The target was a histidine phosphatase family protein from Burkholderiales.

Target sequence: MNTKKLWLVRHAQPLIKKGICYGQLDVAVDTKANLDAARDLAIELKKSEERALLVYFSGLQRTEQFVNALQAHVPNLHCVIDERLKEMDFGLWEGQAWSDIPKDEIDRWTRDFGEYRFGGVESCNEVLQRVAAAYQDCLRMLQASTVLQRSEQAQQPTDIVWVTHAGVIRALTYYLQNRKCKIEQAAQWPLETPDFGAWICLDLPPQYPPLN

Starting minibinder sequence: MSKNYTPEERAEVQERVYKRLLLLAIFYDDIKTFEQLRALLIKHMIDEGLDPGNKEIDGFDNLYDRLVKEFFG

Co-folded model of the target and the binder:
């Protein structure tokens, strides 16, 4: 059975000072880091030349720049914006150094980690909800495609590529491990994420007839 | 100089510092080394009136060991 894969790609090194909270602030990437990272992913993707690829990206310029660089190495990619793949919106705190954010705000977040809208806009539970929804839509799309193509034994498997952000990768990993869109404490977040421009690759579940 | 906390207040401040640093280390994405974690712990302890040099009473060793376990295994 050909296992379809989900590639979770973190954008390359952003052009912003270390320690700045940037969330959905539309920061560009370092051009050389971006080109190098996209080349490295393309090499990895080409090891399975027979795979079709469907690329989703958040629409923030740092993910769009990665996709554009990737297309130079993997032509004819089908690329779709899904804004649910954007980093957490840190609202009021975007552009501030993390060290300058009032300690009381961090402490409030620790006391109600999942529900507190740090910066006034979005909570961790809201990120989980939109990331889980995006993941489920990918599964439904693949499931529908498999049903339409079931008579062809030479059919190429389709891999999904998410060009996204550390917070989305953490949220999806949490969701896959726990199968819920509710988190209560920061310690429950997975700590490991890929470095800038790196990725992790997951096996997608086997495809079945469409869900009702 | 350590503030005059009651034992209960000191325990609450220590736990607040721990939880704050755990959250910051996840989202700050700039804590990569033991030295960076140690410096951040010292800063936040001092900000709350704890004395990192008073290791038994103000809890530096316990807080540091807990954070190291979380971030470096």
């Amino acid at each position: 059975m050909n296992t379809k894969k989900l590639w979770l790609v973190r954008h390359a090194q952003p052009l912003i000072k270390k320690g700045i909270c940037y969330g959905q602030l539309d920061v560009a990437v370092d051009t050389k880091a971006n080109l190098d990272a996209a080349r490295d992913l393309a090499i990895e993707l080409k090891k399975s030349e027979e795979r079709a690829l469907l690329v989703y990206f958040s629409g923030l310029q740092r993910t769009e720049q990665f996709v554009n660089a990737l297309q130079a190495h993997v032509p004819n990619l089908h690329c779709v914006i899904d804004e649910r793949l954007k980093e957490m919106d840190f609202g009021l705190w975007e552009g501030q150094a993390w060290s300058d954010i009032p300690k009381d705000e961090i402490d409030r977040w620790t006391r109600d980690f999942g529900e507190y809208r740090f910066g006034g806009v979005e909570s961790c539970n809201e990120v989980l909800q939109r990331v889980a929804a995006a993941y489920q839509d990918c599964l439904r799309m693949l499931q529908a495609s498999t049903v339409l193509q079931r008579s062809e034994q030479a059919q190429q498997p389709t891999d999904i590529v998410w060009v996204t952000h550390a917070g989305v990768i953490r949220a999806l990993t949490y969701y896959l491990q726990n199968r819920k869109c509710k988190i209560e404490q920061a310690a429950q977040w997975p700590l490991e994420t890929p470095d800038f421009g790196a990725w992790i690759c997951l096996d997608l579940p086997p495809q079945y007839p469409p869900l009702n | 100089m350590s503030k005059n906390y009651t034992p209960e207040e000191r325990a609450e401040v220590q736990e607040r510092v721990y939880k704050r640093l755990l959250l910051l280390a996840i989202f700050y994405d700039d804590i990569k080394t033991f030295e960076q974690l140690r410096a951040l712990l010292i800063k936040h302890m001092i900000d709350e009136g704890l004395d990192p040099g008073n290791k038994e009473i103000d809890g530096f060793d316990n807080l540091y060991d807990r954070l190291v376990k979380e971030f470096f295994g």

All structures and effects described here were predicted by a model rather than measured, and real binding may differ.

## Glu70His

The Glu70His mutant showed better predicted binding than the starting design. In the binder's third helix, Glu70 had only grazed the target's Leu191, whereas histidine rested against both Leu191 and Ala187. The binder's Leu22 also picked up a contact with target Ala186. Removing a negative charge from beside this nonpolar patch may have helped. The mutant became the baseline, the design on which further mutations were made.

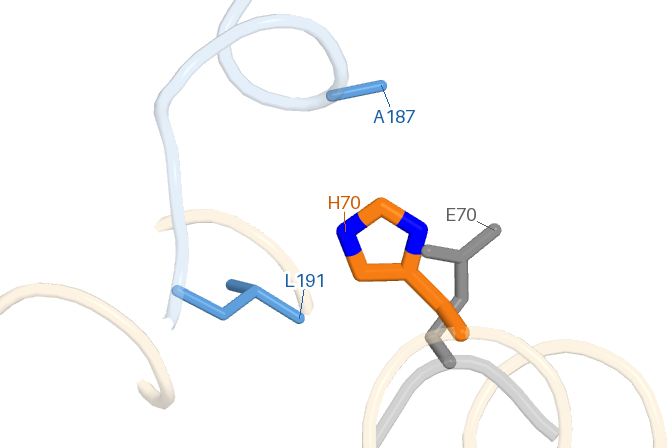
Glu70His beside target Ala187 and Leu191, with the old side chain in gray, the new one in orange and target residues in blue. Only one of the repeated predictions is pictured each time, with dashes for its possible hydrogen bonds; some don't hold up in repeat predictions, and the text doesn't count them.

## Leu24Asp and Tyr28Val

For the mutant combining Leu24Asp and Tyr28Val, predicted affinity declined. Leu24, in the binder's first helix, had lain against target Trp98 and Ile106, but aspartate made no lasting contact. In the following loop, valine kept Tyr28's contact with target Trp98 and lost the one with Gly19. The salt bridge from binder Arg16 to target Asp107 also disappeared. Placing a charge at a hydrophobic contact was a plausible cause, though the two mutations were not separated. Neither was kept.

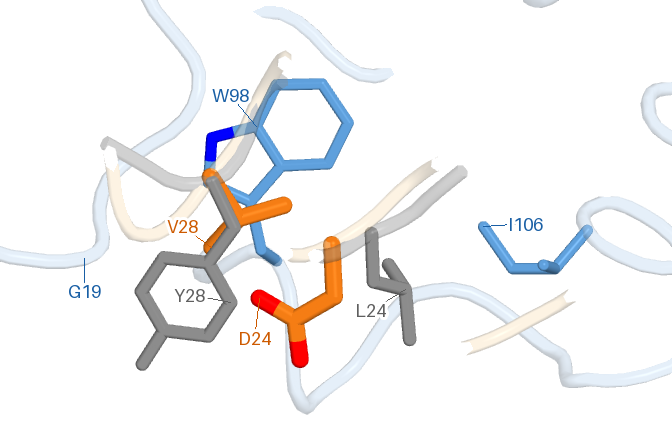
Leu24Asp and Tyr28Val with target Gly19, Trp98 and Ile106.

## Tyr28Phe

When Tyr28Phe was made, recognition of the target was predicted to continue unaltered. Phenylalanine is tyrosine without the hydroxyl group, and its ring met target Gly19 and Trp98 just as tyrosine's had. The hydroxyl therefore seemed to contribute little at this loop position. The baseline retained tyrosine.

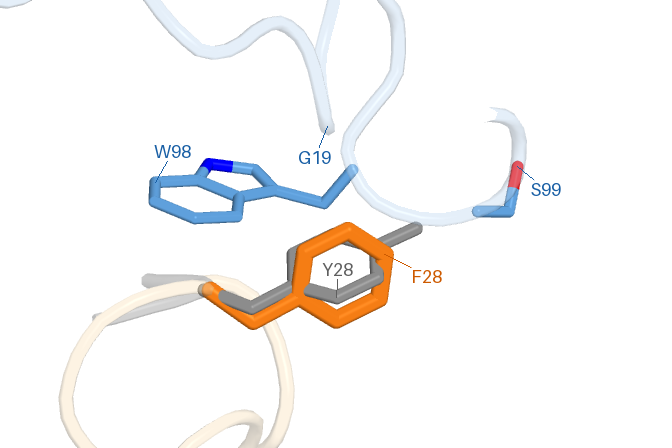
Tyr28Phe near target Gly19, Trp98 and Ser99.

## Leu24Ile

Set against the baseline, the Leu24Ile mutant bound more weakly in the model. Leucine had reached both Trp98 and Ile106 on the target, while isoleucine only brushed Ile106. The two side chains are the same size and similarly hydrophobic, but isoleucine branches closer to the backbone, which suggested that this site depended on shape as well as nonpolar character. Leucine stayed.

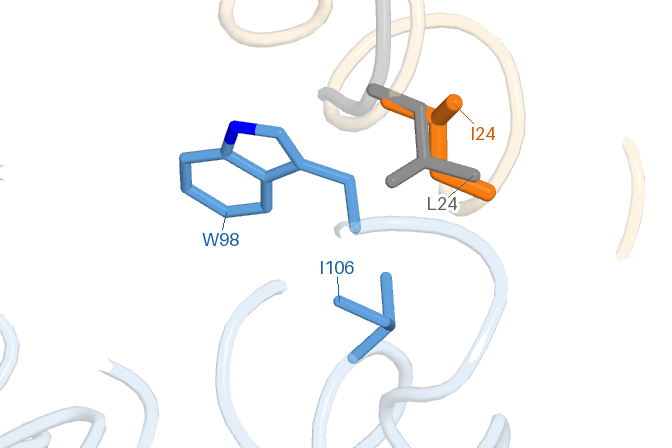
Leu24Ile with target Trp98 and Ile106.

## Arg16Tyr

With Arg16Tyr in place, predicted binding was far weaker than for the baseline. From the first helix, Arg16 had leaned on target Asp107 and formed a salt bridge with it. Tyrosine hydrogen-bonded to the same aspartate and touched target Thr110 as well, so it remained part of the interface. A neutral hydroxyl was apparently a poor substitute for a positive charge opposite this carboxylate, and the mutation was dropped.

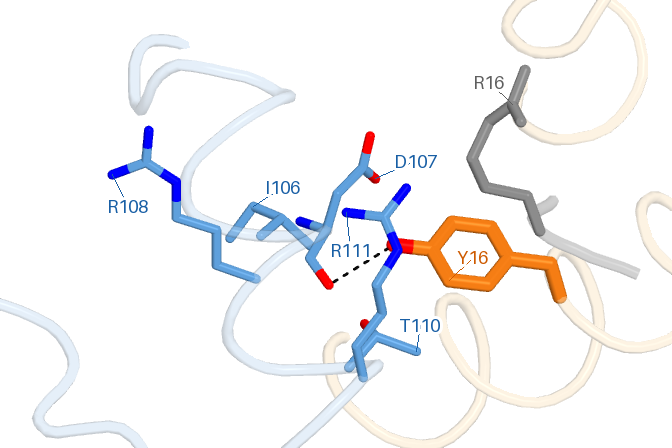
Arg16Tyr and the target residues around Asp107 and Thr110.

## Phe34Lys and Glu48Asp

In this binder, Phe34Lys and Glu48Asp together boosted predicted binding. Both lay in the second helix. Position 34 had no persistent contact with the target before or after, and the shorter Asp48 preserved glutamate's salt bridge to target Lys103. Elsewhere, binder Leu23 gained a contact with target Ala186. These modest differences did not clearly explain the improvement, and neither mutation could be credited alone. Both joined Glu70His in the baseline.

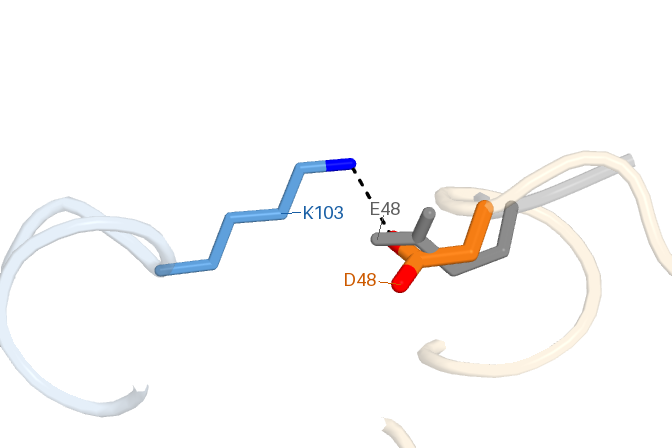
Glu48Asp opposite target Lys103.

## Leu22Trp and Asp47Glu

The mutant carrying Leu22Trp and Asp47Glu showed poorer predicted binding. In the first helix, tryptophan covered the same target residues as leucine, Ala186 and Ala187. In the second, Glu47 added a salt bridge to target Lys103. However, the backbone of binder Ile26 lost its hydrogen bond to target Arg170, and binder Asp48 came near the like charge of target Asp107. Those shifts may have outweighed the new bridge, though it was unclear which mutation caused them. Both were discarded.

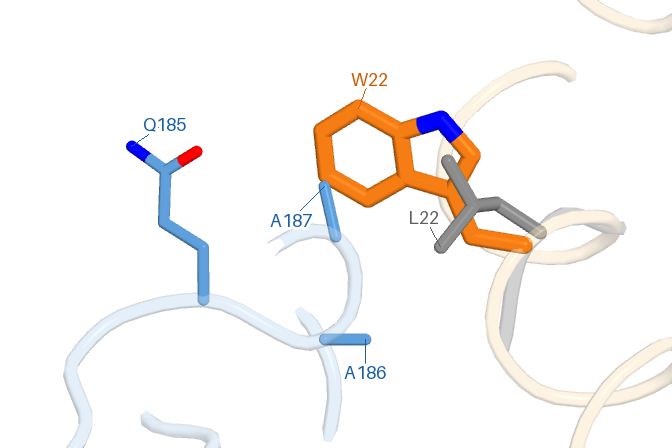
Leu22Trp alongside target Gln185, Ala186 and Ala187.

## Arg20Lys

For the Arg20Lys mutant, computed affinity declined sharply. Arg20, in the first helix, had formed a salt bridge with target Asp107 while lying against Ile106 and the similarly charged Lys103. Lysine kept the bridge and the Ile106 contact, but no longer packed against Lys103 despite staying near its charge. Binder Leu22 and Leu23 also lost touch with target Ala186. Charge alone seemed insufficient here, perhaps because arginine's broad, flat tip offers more surface and more hydrogen-bond donors. Arginine was retained.

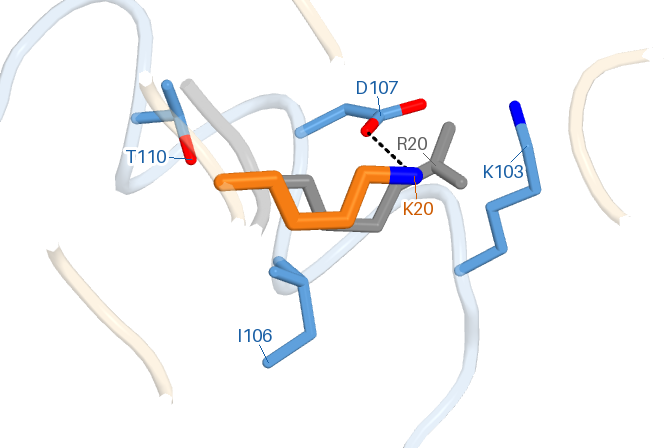
Arg20Lys among target Lys103, Ile106, Asp107 and Thr110.

## Ile26Trp

Once Ile26Trp was made, modelled recognition of the target deteriorated severely. Near the end of the first helix, Ile26 had nestled among target Ala186, Trp189 and Leu191, with its backbone hydrogen-bonded to Arg170. Tryptophan touched target Arg170, Trp189, Pro190 and Leu191, but gave up Ala186 and the hydrogen bond. The binder's Tyr28 and Asp30 also lost interactions with target Gly19. The large ring probably did not fit without disturbing its neighbors, and the baseline was left alone.

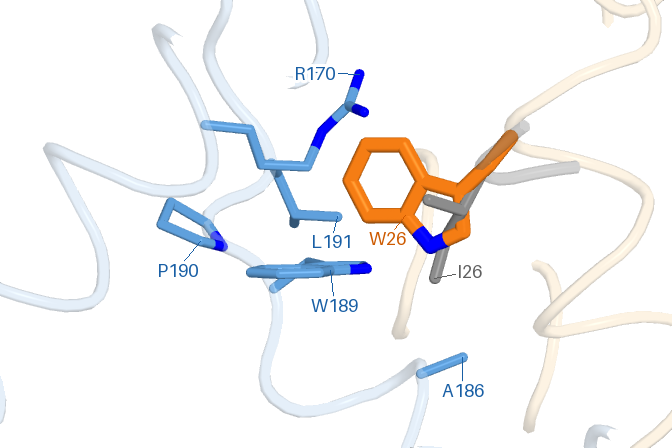
Ile26Trp with target Arg170, Ala186, Trp189, Pro190 and Leu191.

## Arg20Ser

Compared with the baseline, the Arg20Ser mutant was predicted to bind far more weakly. Serine offered target Asp107 a hydrogen bond in place of the salt bridge, and the packing against target Lys103 and Ile106 vanished. The backbone of binder Asp47 lost its hydrogen bond to that lysine too. Together with Arg20Lys, this suggested that the position relied on arginine's combination of reach, shape and charge. Serine was not carried forward.

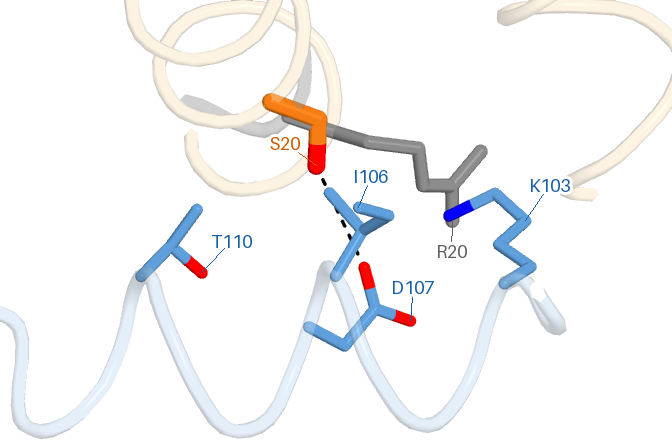
Arg20Ser facing target Lys103, Ile106, Asp107 and Thr110.

## Asp47Ala

With Asp47Ala in place, expected binding was about the same as for the baseline. This second-helix residue hydrogen-bonded to target Lys103 through its backbone, and alanine did so too. An interaction made by the main chain can survive a change of side chain, which probably explained why the carboxylate was dispensable. The baseline kept Asp47.

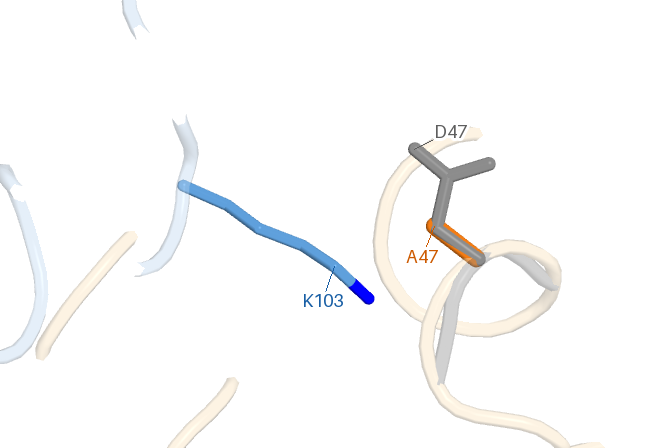
Asp47Ala next to target Lys103.

## Leu22Tyr

In this binder, Leu22Tyr did not appreciably alter predicted binding. Tyrosine sat against target Ala186 and Ala187 as leucine had. Binder Leu23 lost its contact with target Ala186, and binder His70 lost those with Ala187 and Leu191, at no evident net cost. Position 22 thus appeared to tolerate a larger ring without benefiting from it, and leucine remained.

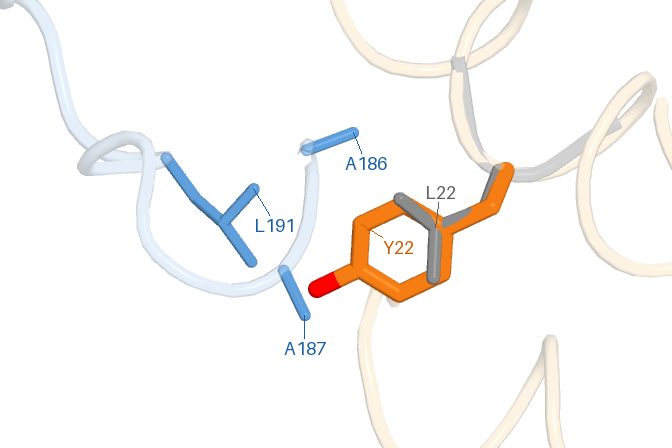
Leu22Tyr near target Ala186, Ala187 and Leu191.

## Ile26Asp

The Ile26Asp mutant showed much poorer predicted binding. Aspartate made only glancing contact with target Arg170 and Leu191, losing the packing against Ala186 and Trp189 along with the backbone hydrogen bond. Next door, binder Phe27 came away from target Phe113 and Trp189. Although the target's arginine was close, no salt bridge formed, and a short, charged side chain was probably ill suited to this largely hydrophobic site. The mutation was set aside.

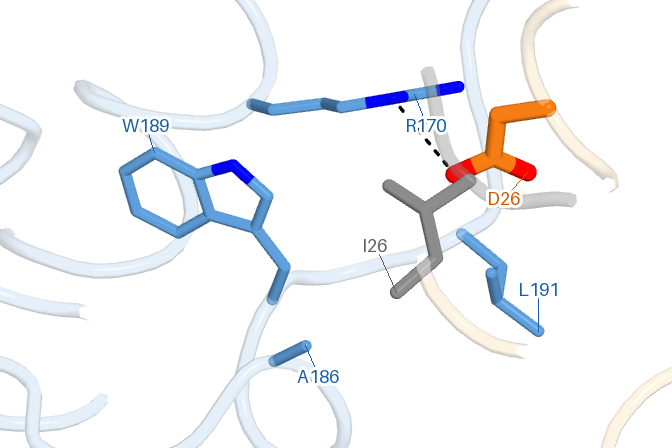
Ile26Asp among target Arg170, Ala186, Trp189 and Leu191.

## Leu23Phe and His70Tyr

For the mutant with Leu23Phe and His70Tyr, predicted affinity fell steeply. From the first helix, Leu23 had contacted target Trp109, Thr110, Phe113 and Ala186. Phenylalanine kept Trp109 and Thr110 but exchanged the others for Ile106. In the third helix, Tyr70 held on to target Leu191 and lost Ala187. A poor fit of the bulkier ring at position 23 was one reasonable reading, but neither mutation was tested alone. Neither entered the baseline.

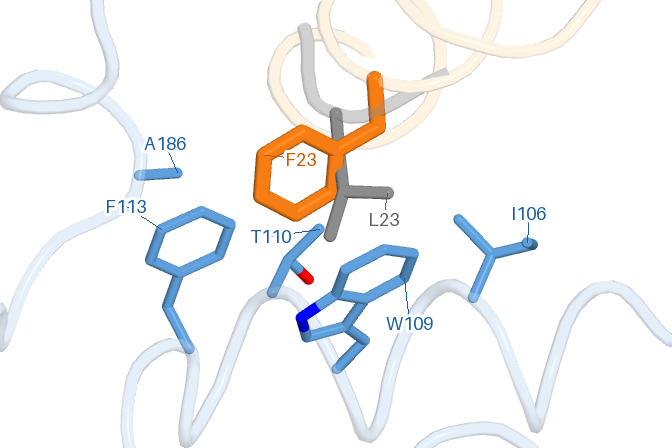
Leu23Phe with target Ile106, Trp109, Thr110, Phe113 and Ala186.

## Tyr28Arg

When Tyr28Arg was made, predicted recognition of the target improved. Arginine maintained this loop position's contact with target Trp98 and let go of Gly19, while the neighboring binder residue, Asp29, gained a hydrogen bond to the target's Tyr22. A positive side chain can interact favorably with a tryptophan ring, so either that attraction or the new hydrogen bond may have contributed. Tyr28Arg was added to the baseline.

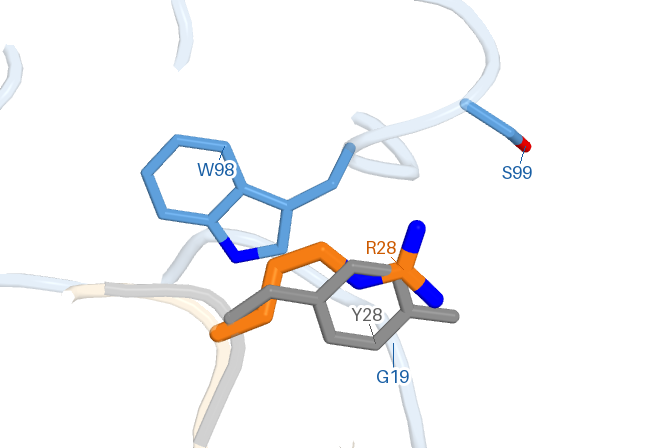
Tyr28Arg beside target Gly19, Trp98 and Ser99.

## His70Ile

Side by side, the His70Ile mutant and the baseline bound about equally in the model. Isoleucine only skimmed target Leu191 and did not reach Ala187, both of which histidine had contacted. Binder Leu22 and Leu23 also slipped off target Ala186. Since histidine's packing seemed expendable, the earlier gain from Glu70His may have owed more to the removal of glutamate. Histidine stayed in place.

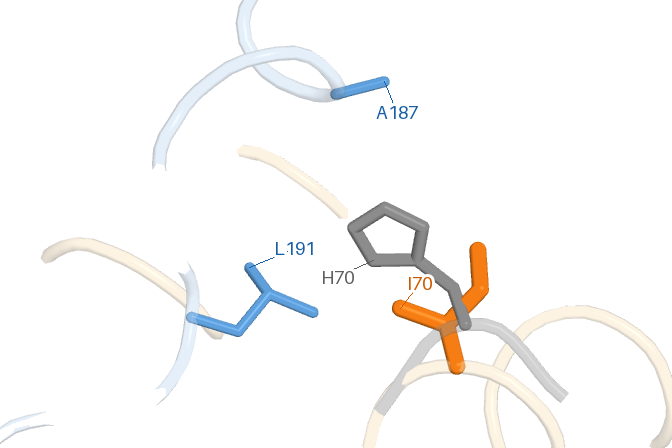
His70Ile near target Ala187 and Leu191.

## Leu22Ile and Lys32Gly

With Leu22Ile and Lys32Gly in place, computed binding roughly matched the baseline. Isoleucine preserved the contacts with target Ala186 and Ala187, and loop position 32 had no stable contact as either lysine or glycine. Nearby, binder Asp29 switched its hydrogen bond from target Tyr22 to the backbone of target Gly19, which binder Asp30 released. The loop seemed able to trade polar contacts with little net effect. Neither mutation was adopted.

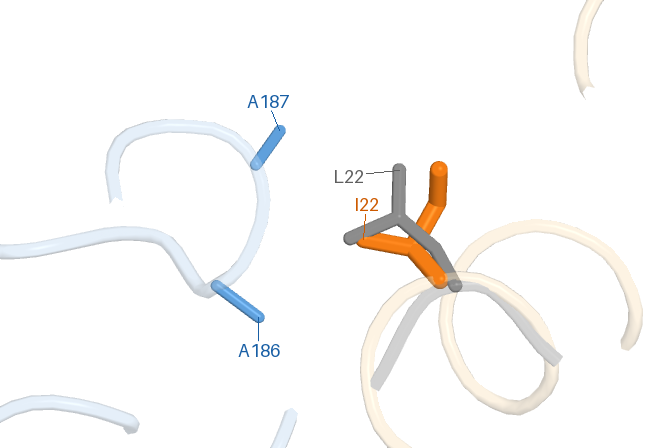
Leu22Ile against target Ala186 and Ala187.

## Ile26Leu

In this binder, Ile26Leu left predicted binding essentially unchanged. Leucine lost the contact with target Leu191 but still met Ala186 and Trp189, and its backbone still hydrogen-bonded to Arg170. Unlike tryptophan or aspartate, it matched isoleucine in both size and nonpolar character, which was probably what the site required. The baseline retained Ile26.

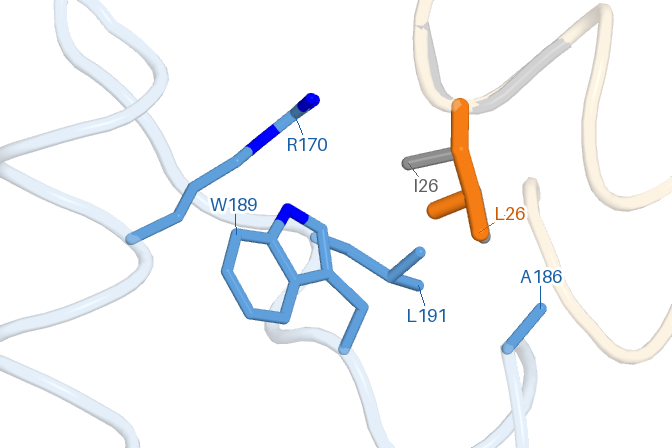
Ile26Leu with target Arg170, Ala186, Trp189 and Leu191.

## What the predictions favored

The best design carried Tyr28Arg, Phe34Lys, Glu48Asp and Glu70His. It was predicted to bind far better than the start, with a confidently modelled interface.

Its sequence was: MSKNYTPEERAEVQERVYKRLLLLAIFRDDIKTKEQLRALLIKHMIDDGLDPGNKEIDGFDNLYDRLVKHFFG

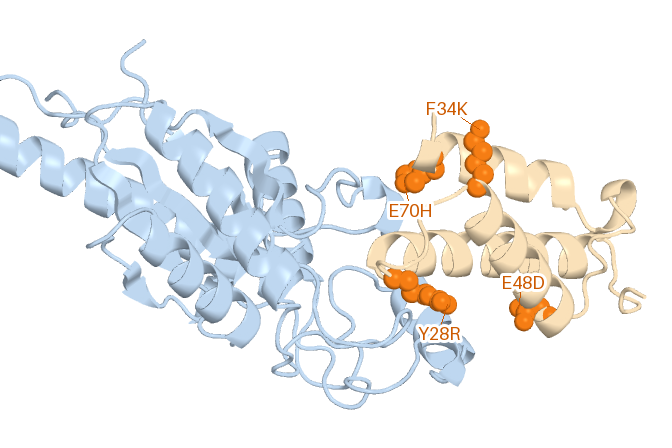
The final complex, with the target in pale blue, the binder in pale orange and side chains that differ from the start as orange spheres.

The binder's first helix carried most of the interface. The predictions favored arginine at positions 16 and 20, both paired with target Asp107. Along the same helix, they favored medium-sized aliphatic side chains: leucine at 24 against target Ile106, and isoleucine or leucine at 26 against target Ala186 and Trp189, with the backbone bonded to Arg170. Binder Leu23 and Phe27 covered the target's aromatic surface around Trp109 and Phe113, though neither was varied alone.

Around this core, the model preferred arginine to tyrosine at binder position 28, beside target Trp98, and an uncharged residue such as histidine or isoleucine at 70. Lys34 and Asp48 were favored as a pair, with the acid facing target Lys103. Binder positions 22 and 47 were more forgiving, accepting tyrosine and alanine respectively.

The changes to avoid, according to the predictions, were replacing either first-helix arginine (even with lysine at 20), putting a bulky ring or a negative charge at 26, and shifting the side-chain branch at 24.